Q: An aspartate sits among glutamates on one helix of our target, the flagellar biosynthesis protein FlgN from Geoalkalibacter, and a nanobody is modelled against it.

The target sequence is: MTIADLPQAVEVSTRHYAEMLDALAEFDAVAAGAVAQGIVAFAEELHRRRAQVEVFDRVIAGLLPEATSDPLLVAALERRQSLMQQVQDNNRLLSEKIRGMMSVISSELTQARGGRAAMSGYRGAATGRGSIVSGNF

The starting nanobody is: QVQLVESGGGLVRTGGSLRLSCAASGSFLSVNPVKWYRQAPGLQREWIATIGVTGRTYYASSVEGRFTGSRENEETVYLYLNNLEPEDTAVYYCEVRDYTERVNYWGQGTQVTVSS

Folding the sequences together gives this model.
């Protein structure tokens, strides 16, 4: 990609971060009684979007020094940066919350059932997709 | 200093409708999801809706199909309350969580009263 493609790359990256932030906000709002299957689908969505945006983020980073003079592009980059920061910080807080919930669920399952498949599946799914939760933020 | 301001509450009969607004200056709402809560007397505050940055909306089951959220511009988000029942009587709040500063911004609330 070249400097002529930078405005579109910023728009695409920004859209992905906005979608990630909305998914995080939805999950946080309803997760007071969190459901194990909901956690797996949610982590998979975030992982997919992170992979999709990575290519655009590398291009943007390589072109930034050439882009400093356009006020509209500067505003778009600032909006993107705000959304990226919110996603990163929300993901960190949510990861702490999920670990806490899994610890409580693990303790209850071990006490009641000796750590059967539901506990293993729950932790395995989160751990198997933990690249988003433990990820690059 | 970000301030959220709710408005549009009032007294309405059962089956009636209201439009609530959540407003903030600048671009604050354009980069943050907006959540709606309500609190009936003597009850805990209840999440009812989220209006995402992208315009996606999410609803608690208690209001889904009756309430509709939307973004109108960078400074205003609406919540349309339809087919109101007496149990919808509450103070309605909008909220934004700033995950970077770890601060929740709340409005002062707007009273909705639904009479028989």
């Amino acid at each position: 990609m070249t400097i002529a493609d930078l405005p579109q790359a910023v728009e695409v990256s920004t859209r992905h971060y906005a979608e990630m932030l909305d998914a995080l906000a939805e999950f946080d709002a309803v997760a007071a009684g969190a459901v194990a299957q909901g956690i797996v689908a949610f982590a998979e969505e975030l992982h997919r979007r992170r992979a999709q945006v990575e290519v655009f983020d590398r291009v943007i980073a390589g072109l930034l020094p050439e882009a400093t003079s356009d006020p509209l592009l500067v505003a778009a980059l600032e909006r993107r940066q705000s959304l990226m920061q919110q996603v990163q910080d929300n993901n960190r807080l949510l990861s702490e919350k999920i670990r806490g919930m899994m610890s409580v669920i693990s303790s209850e399952l071990t006490q009641a059932r000796g750590g059967r498949a539901a506990m293993s599946g729950y932790r395995g799914a989160a751990t198997g997709r933990g690249s988003i939760v433990s990820g690059n933020f | 200093q970000v301030q959220l301001v709710e408005s549009g509450g009032g007294l309405v009969r059962t089956g009636g409708s209201l439009r609530l607004s959540c407003a903030a200056s600048g671009s604050f709402l354009s980069v943050n999801p907006v959540k709606w809560y309500r609190q009936a007397p003597g009850l805990q505050r209840e999440w009812i809706a989220t209006i995402g940055v992208t315009g996606r909306t999410y609803y608690a089951s208690s209001v889904e199909g009756r309430f509709t959220g939307s973004r109108e511009n960078e400074e205003t988000v609406y919540l349309y309350l339809n087919n109101l029942e007496p149990e919808d009587t509450a103070v309605y709040y909008c909220e934004v969580r700033d995950y970077t500063e770890r601060v929740n911004y709340w409005g002062q609330g707007t009273q909705v009263t639904v009479s028989s």

How do they meet?

A: That aspartate is the target's D22, which hydrogen bonds with the binder's CDR2 loop. CDR1 reaches target residues including A25, R79 and Q86, while CDR3 lies against D89, N90 and L93. Numbering is sequential along each chain, with no antibody scheme applied. All structures and binding effects here are computed, not measured in a laboratory.

Q: What does T54I+Y99K do to the binder?

A: It is predicted to diminish binding greatly. The binder's T54 originally hydrogen bonds to the target's D22, and Y99 to the target's N90. Isoleucine lacks the hydroxyl, and lysine trades a ring for a flexible charge. The candidate cannot be placed reliably, so neither replacement can be singled out.

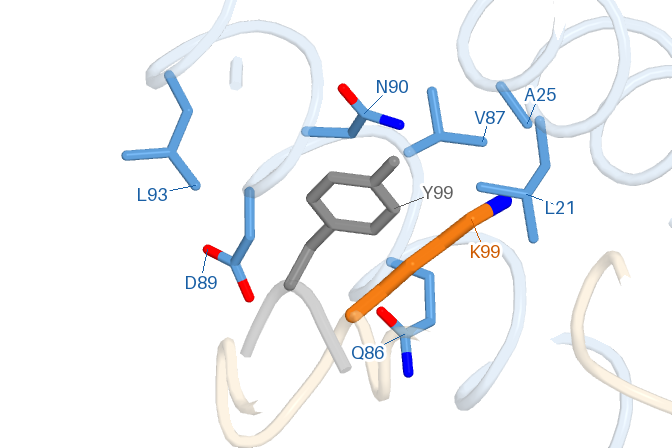
Y99K is overlaid on the earlier pose, with the old side chain gray, the new one orange and target residues, including D89, N90 and L93, blue. In every panel, a dashed line is a polar contact in that particular model; a bond that most other predictions lack is treated as absent in the text.

Q: And V53F+T100L?

A: Predicted binding is far weaker. In the starting design, V53 rests on the target's A18 and T100 hydrogen bonds to its D89. Added bulk or the missing hydroxyl could be responsible, but no dependable complex emerges to show which.

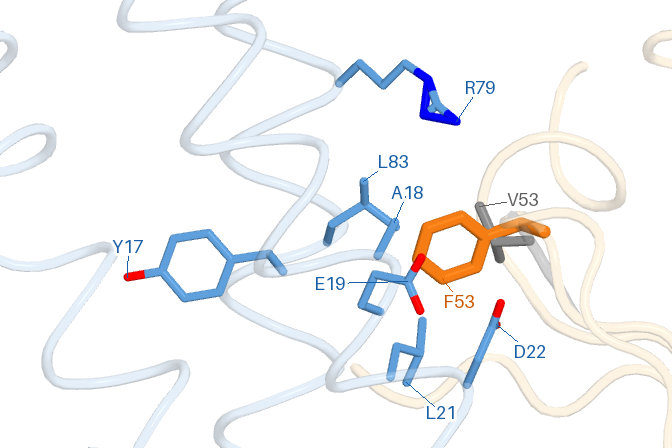
V53F is overlaid on the earlier pose near the target's A18, L21 and D22.

Q: How about T54M+R97I?

A: This candidate ranks lower. M54 keeps a backbone hydrogen bond to the target's D22 and reaches its R15, but loses the side-chain bond and packing with D22. Position 97 only grazes the target with either residue. A new bond from the binder's D98 to the target's Q86 apparently does not compensate.

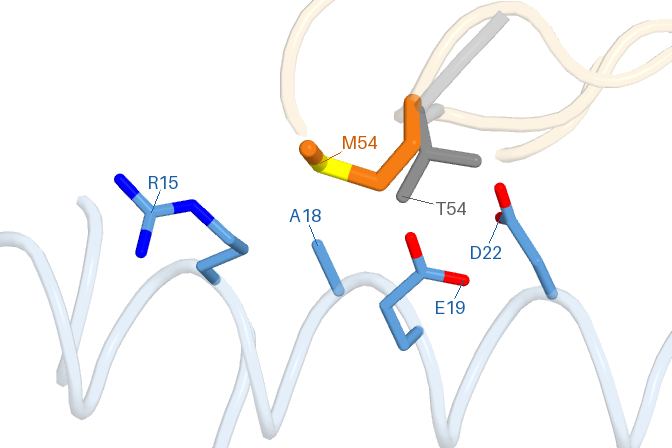
T54M is shown with the target's R15, A18, E19 and D22.

Q: What happens with T54A+T100V?

A: Predicted affinity falls. A54 keeps the packing of threonine without its side-chain bond, and the binder's G55 and R56 gain backbone bonds to the target's D22. V100, however, loses the hydrogen bond to the target's D89, and some packing on its A25, L83 and L93 disappears. The cost may lie in removing a polar partner from D89.

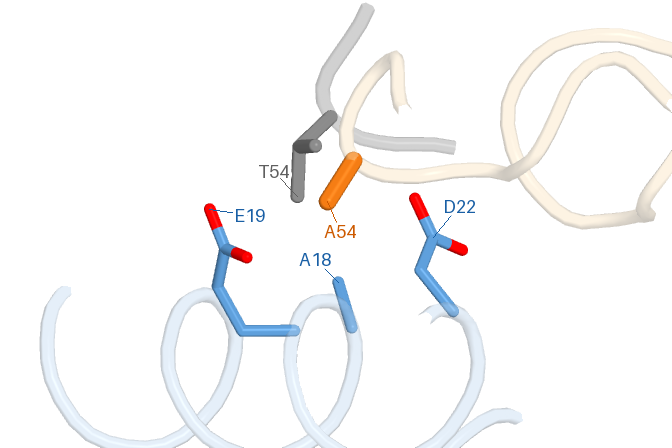
T54A is shown beside the target's A18, E19 and D22.

Q: What about V31N+R56H?

A: The pair is predicted to be strongly deleterious. V31 originally lies against the target's R79 and L83, and R56 forms a salt bridge with its E19. The new arrangement is uncertain, but asparagine plausibly suits that packing less well, and histidine is shorter than arginine and mostly uncharged.

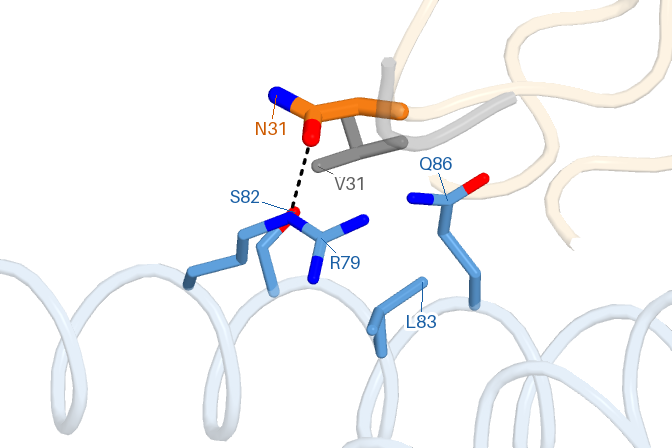
V31N is shown among the target's R79, S82, L83 and Q86.

Q: And V31N+Y99F?

A: It ranks far lower, with no trustworthy placement. Phenylalanine lacks the hydroxyl of Y99, a residue that hydrogen bonds to the target's N90. Both candidates containing V31N fare badly, which suggests a need for nonpolar contact with the target's L83, though V31N never appears alone.

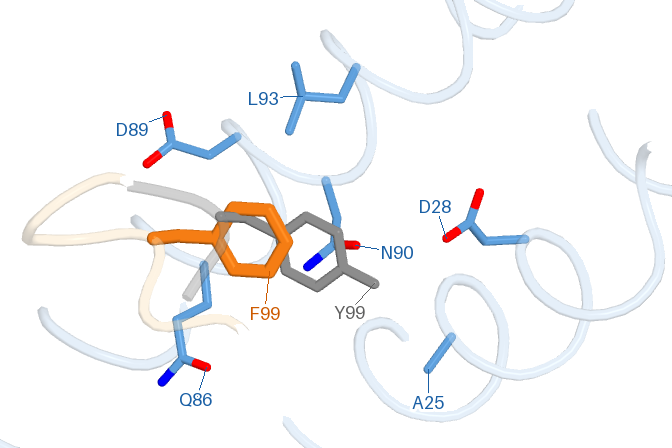
Y99F is shown near the target's D89, N90 and L93.

Q: What does P33S+Y99A give?

A: It is predicted to be about neutral, so the starting design stays. S33 gives up proline's packing on the target's L21 and A25. A99 loses the bond to the target's N90 but still lies against D89 and N90, and also meets L93. A large ring at 99 therefore seems dispensable.

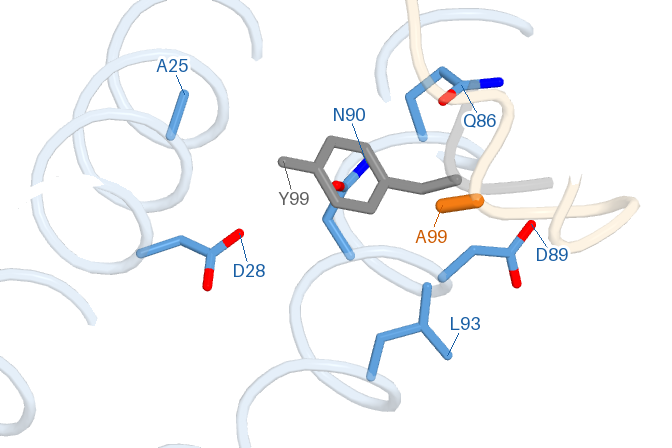
Y99A is shown with the target's Q86, D89, N90 and L93.

Q: How does T54A+Y58F fare?

A: It is predicted to boost binding and becomes the best design so far. F58 keeps tyrosine's contact with the target's E26 and adds its A25. A54 loses the side-chain bond to the target's D22, while the backbones of G55 and R56 again gain bonds to it. A smaller residue may let the loop close around the carboxylate. Since T54A also appears in a losing candidate, the accompanying replacement matters.

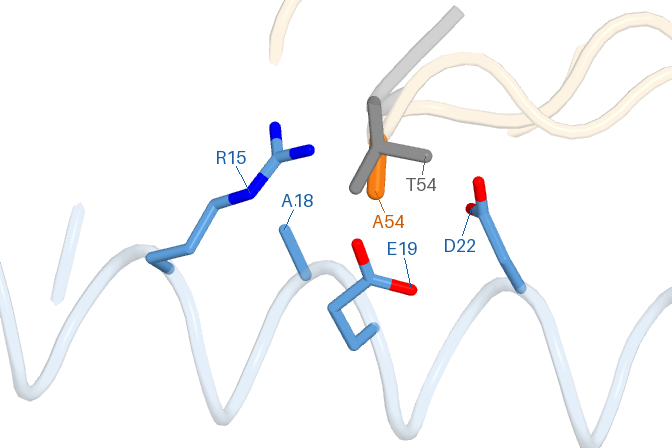
T54A is shown against the target's R15, A18, E19 and D22.

Q: Building on that, what does V53R+R102Y do?

A: Predicted affinity falls sharply. Beforehand, V53 bonds to the target's D22 through its backbone, and R102 has no lasting contact. A long, charged residue at 53 might disturb the loop, but the complex is too uncertain to confirm that.

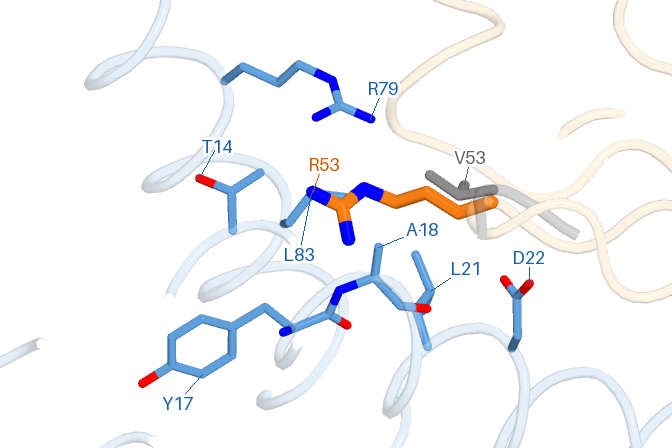
V53R is overlaid on the earlier pose near the target's L21, D22, R79 and L83.

Q: And V53L+G55M?

A: Predicted binding is much weaker, and the nanobody finds no convincing position. Both original residues offer backbone bonds to the target's D22. Glycine allows turns that other residues strain to make, so methionine may distort the loop, or leucine may crowd it.

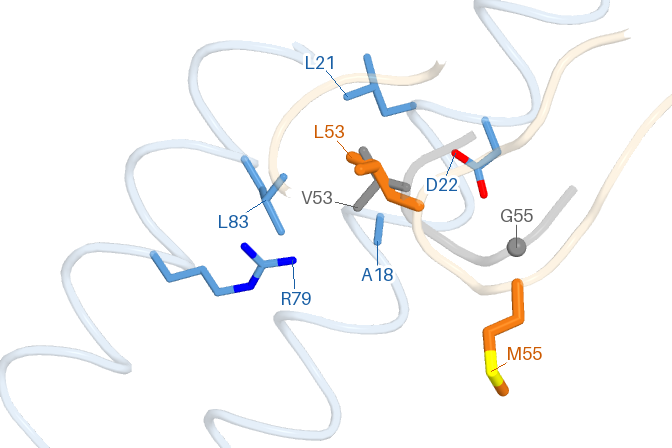
V53L+G55M is shown with the target's A18, L21 and D22.

Q: What about A54T+Y99H?

A: It ranks lower. Threonine regains its side-chain bond to the target's D22, but the backbone bonds from G55 and R56 vanish, reversing the earlier trade. H99 touches the target's Q86 and D89 but loses tyrosine's packing on N90 and L93. Either loss could contribute.

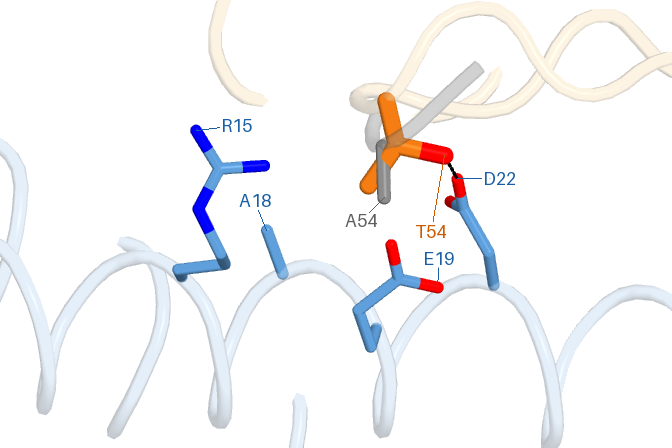
A54T is shown beside the target's R15, A18, E19 and D22.

Q: What follows from V31L+R56L?

A: It is predicted to diminish binding severely. In the best design so far, R56 forms salt bridges with the target's E19, E26 and E45, which leucine cannot do. V31 fits against the target's R79, S82 and L83, where leucine may be too large. Without a reliable new structure, both explanations are inferences.

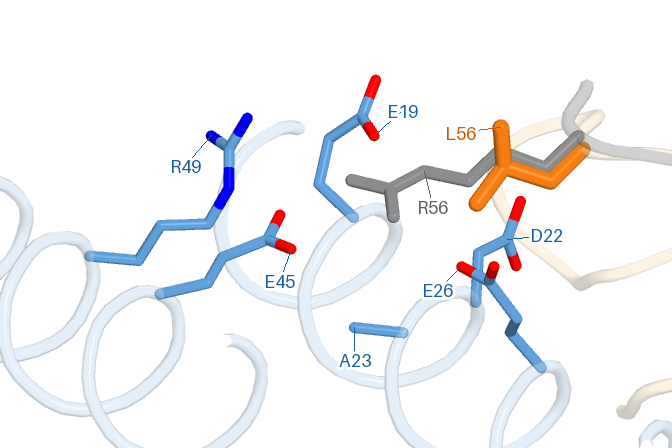
R56L is overlaid on the earlier pose among the target's E19, D22, E26 and E45.

Q: And P33A+G52D?

A: This candidate ranks far lower, and its placement is unresolved. P33 normally rests on the target's L21 and A25, while G52 just brushes its D22. An aspartate at 52 would bring bulk and negative charge toward that carboxylate, a plausible source of repulsion.

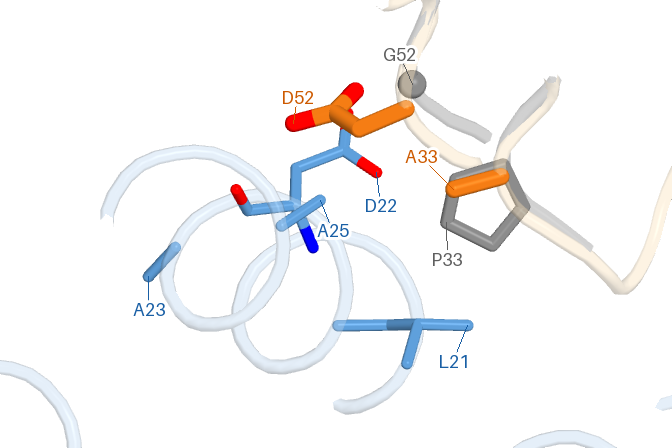
P33A+G52D is overlaid on the earlier pose near the target's L21, D22 and A25.

Q: What does N32F+E101A do?

A: Predicted affinity rises, and both replacements are carried forward. F32 lies against the target's Q86, where asparagine makes a hydrogen bond. Position 101 has no steady contact before or after. The ring may cover more surface, and removing a negative charge may suit this acidic site, but the contacts do not settle the cause.

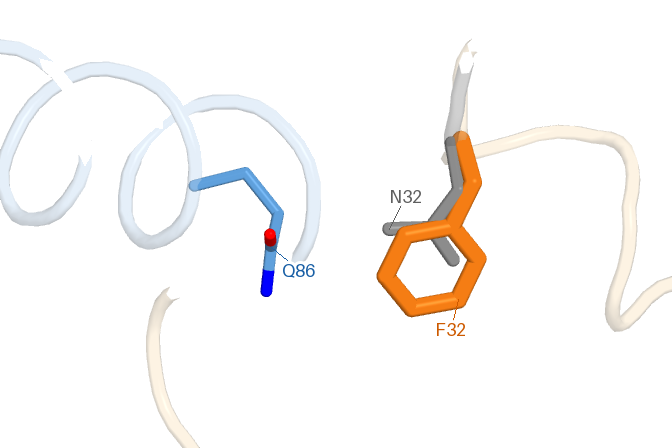
N32F is shown with the target's Q86.

Q: How about P33H+Y99S?

A: The pair is predicted to be beneficial, making this the best design so far. H33 leaves the target's L21, stays against A25 and adds a hydrogen bond to D28. S99 gives up packing on the target's N90 and L93 but hydrogen bonds to N90. The binder's S30 also engages the target's R79 more closely. Better polar pairing may explain the gain, though neither replacement is isolated.

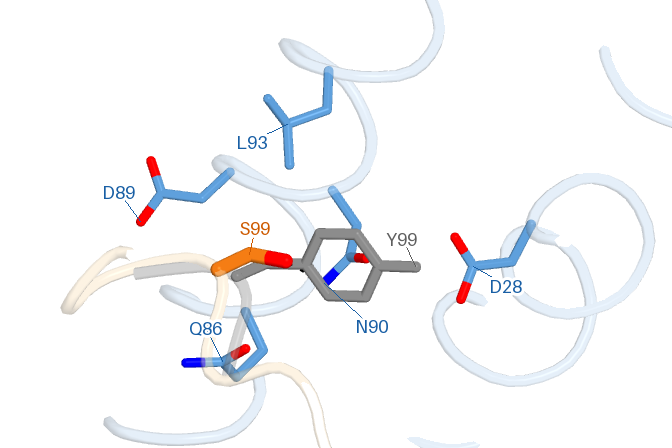
Y99S is shown near the target's Q86, D89, N90 and L93.

Q: From there, what does A54T+T100V give?

A: Predicted binding is weaker. T54 recovers its side-chain bond to the target's D22. V100 still touches the target's Q85 but loses the bonds to Q86 and D89, and H33 loses its bond to the target's D28. Valine is shaped much like threonine, so the missing hydroxyl at 100 is a reasonable suspect, although A54T may share the blame.

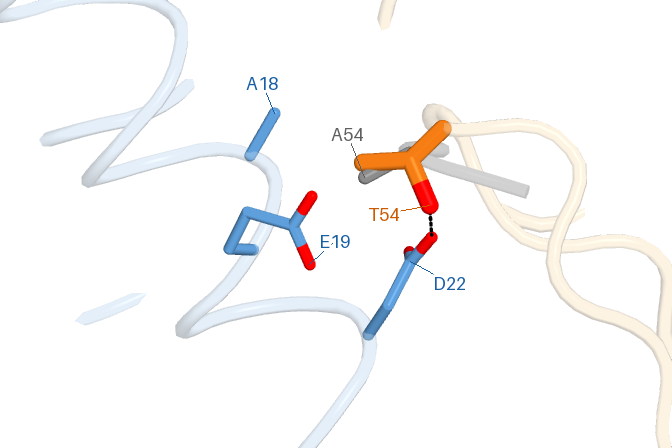
A54T is shown with the target's A18, E19 and D22.

Q: And S30Y+F58K?

A: Predicted affinity falls steeply. Y30 still touches the target's R79 but loses serine's hydrogen bonding to it, and K58 abandons the ring's contacts with the target's A25 and E26. New salt bridges elsewhere do not rescue the candidate. Positive charge near a glutamate seems no guaranteed substitute for packing.

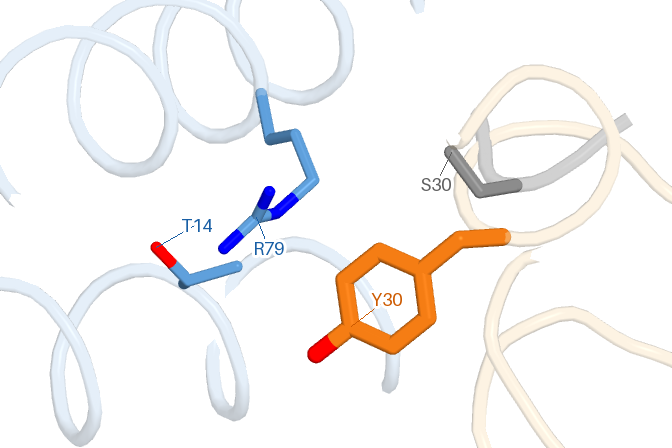
S30Y is shown beside the target's T14 and R79.

Q: Which design is best overall?

A: It carries N32F+P33H+T54A+Y58F+Y99S+E101A. Its predicted binding is far stronger than that of the starting design, and its interface is modelled with confidence.

Its sequence is: QVQLVESGGGLVRTGGSLRLSCAASGSFLSVFHVKWYRQAPGLQREWIATIGVAGRTFYASSVEGRFTGSRENEETVYLYLNNLEPEDTAVYYCEVRDSTARVNYWGQGTQVTVSS

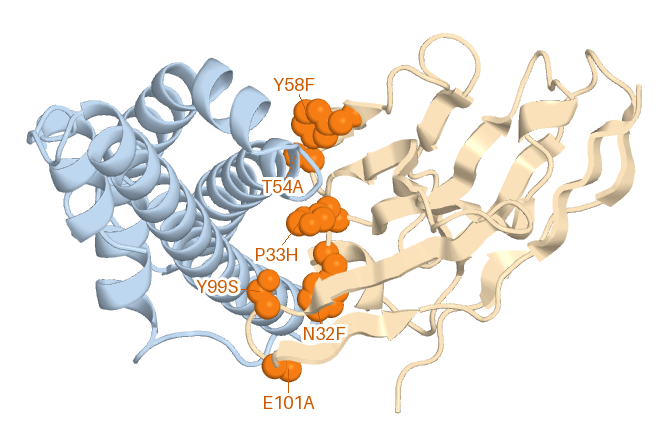
The whole final complex shows the target in pale blue and the binder in pale orange, with side chains that differ from the start as orange spheres.

Q: What does this target want from a binder?

A: The predictions favor a compact CDR2 whose backbone, from V53 through R56, surrounds the target's D22. That goes with glycine at binder positions 52 and 55, valine at 53 and alanine at 54. Alongside, R56 pairs with the target's E19 and E45, and an aromatic ring at 58 covers its A25 and E26.

In CDR1, they favor a small polar S30 at the target's R79, a compact nonpolar V31 at its L83, and F32 against its Q86, with H33 and K35 addressing its D28. In CDR3, the small hydroxyl residues S99 and T100 suit the target's Q86, D89 and N90.

They disfavor candidates that add bulk at binder positions 53 to 55, put an acid beside the target's D22, replace V31, or remove the charge at 56 or the hydroxyl at 100. Because the replacements come in pairs, each preference for a single position remains an inference.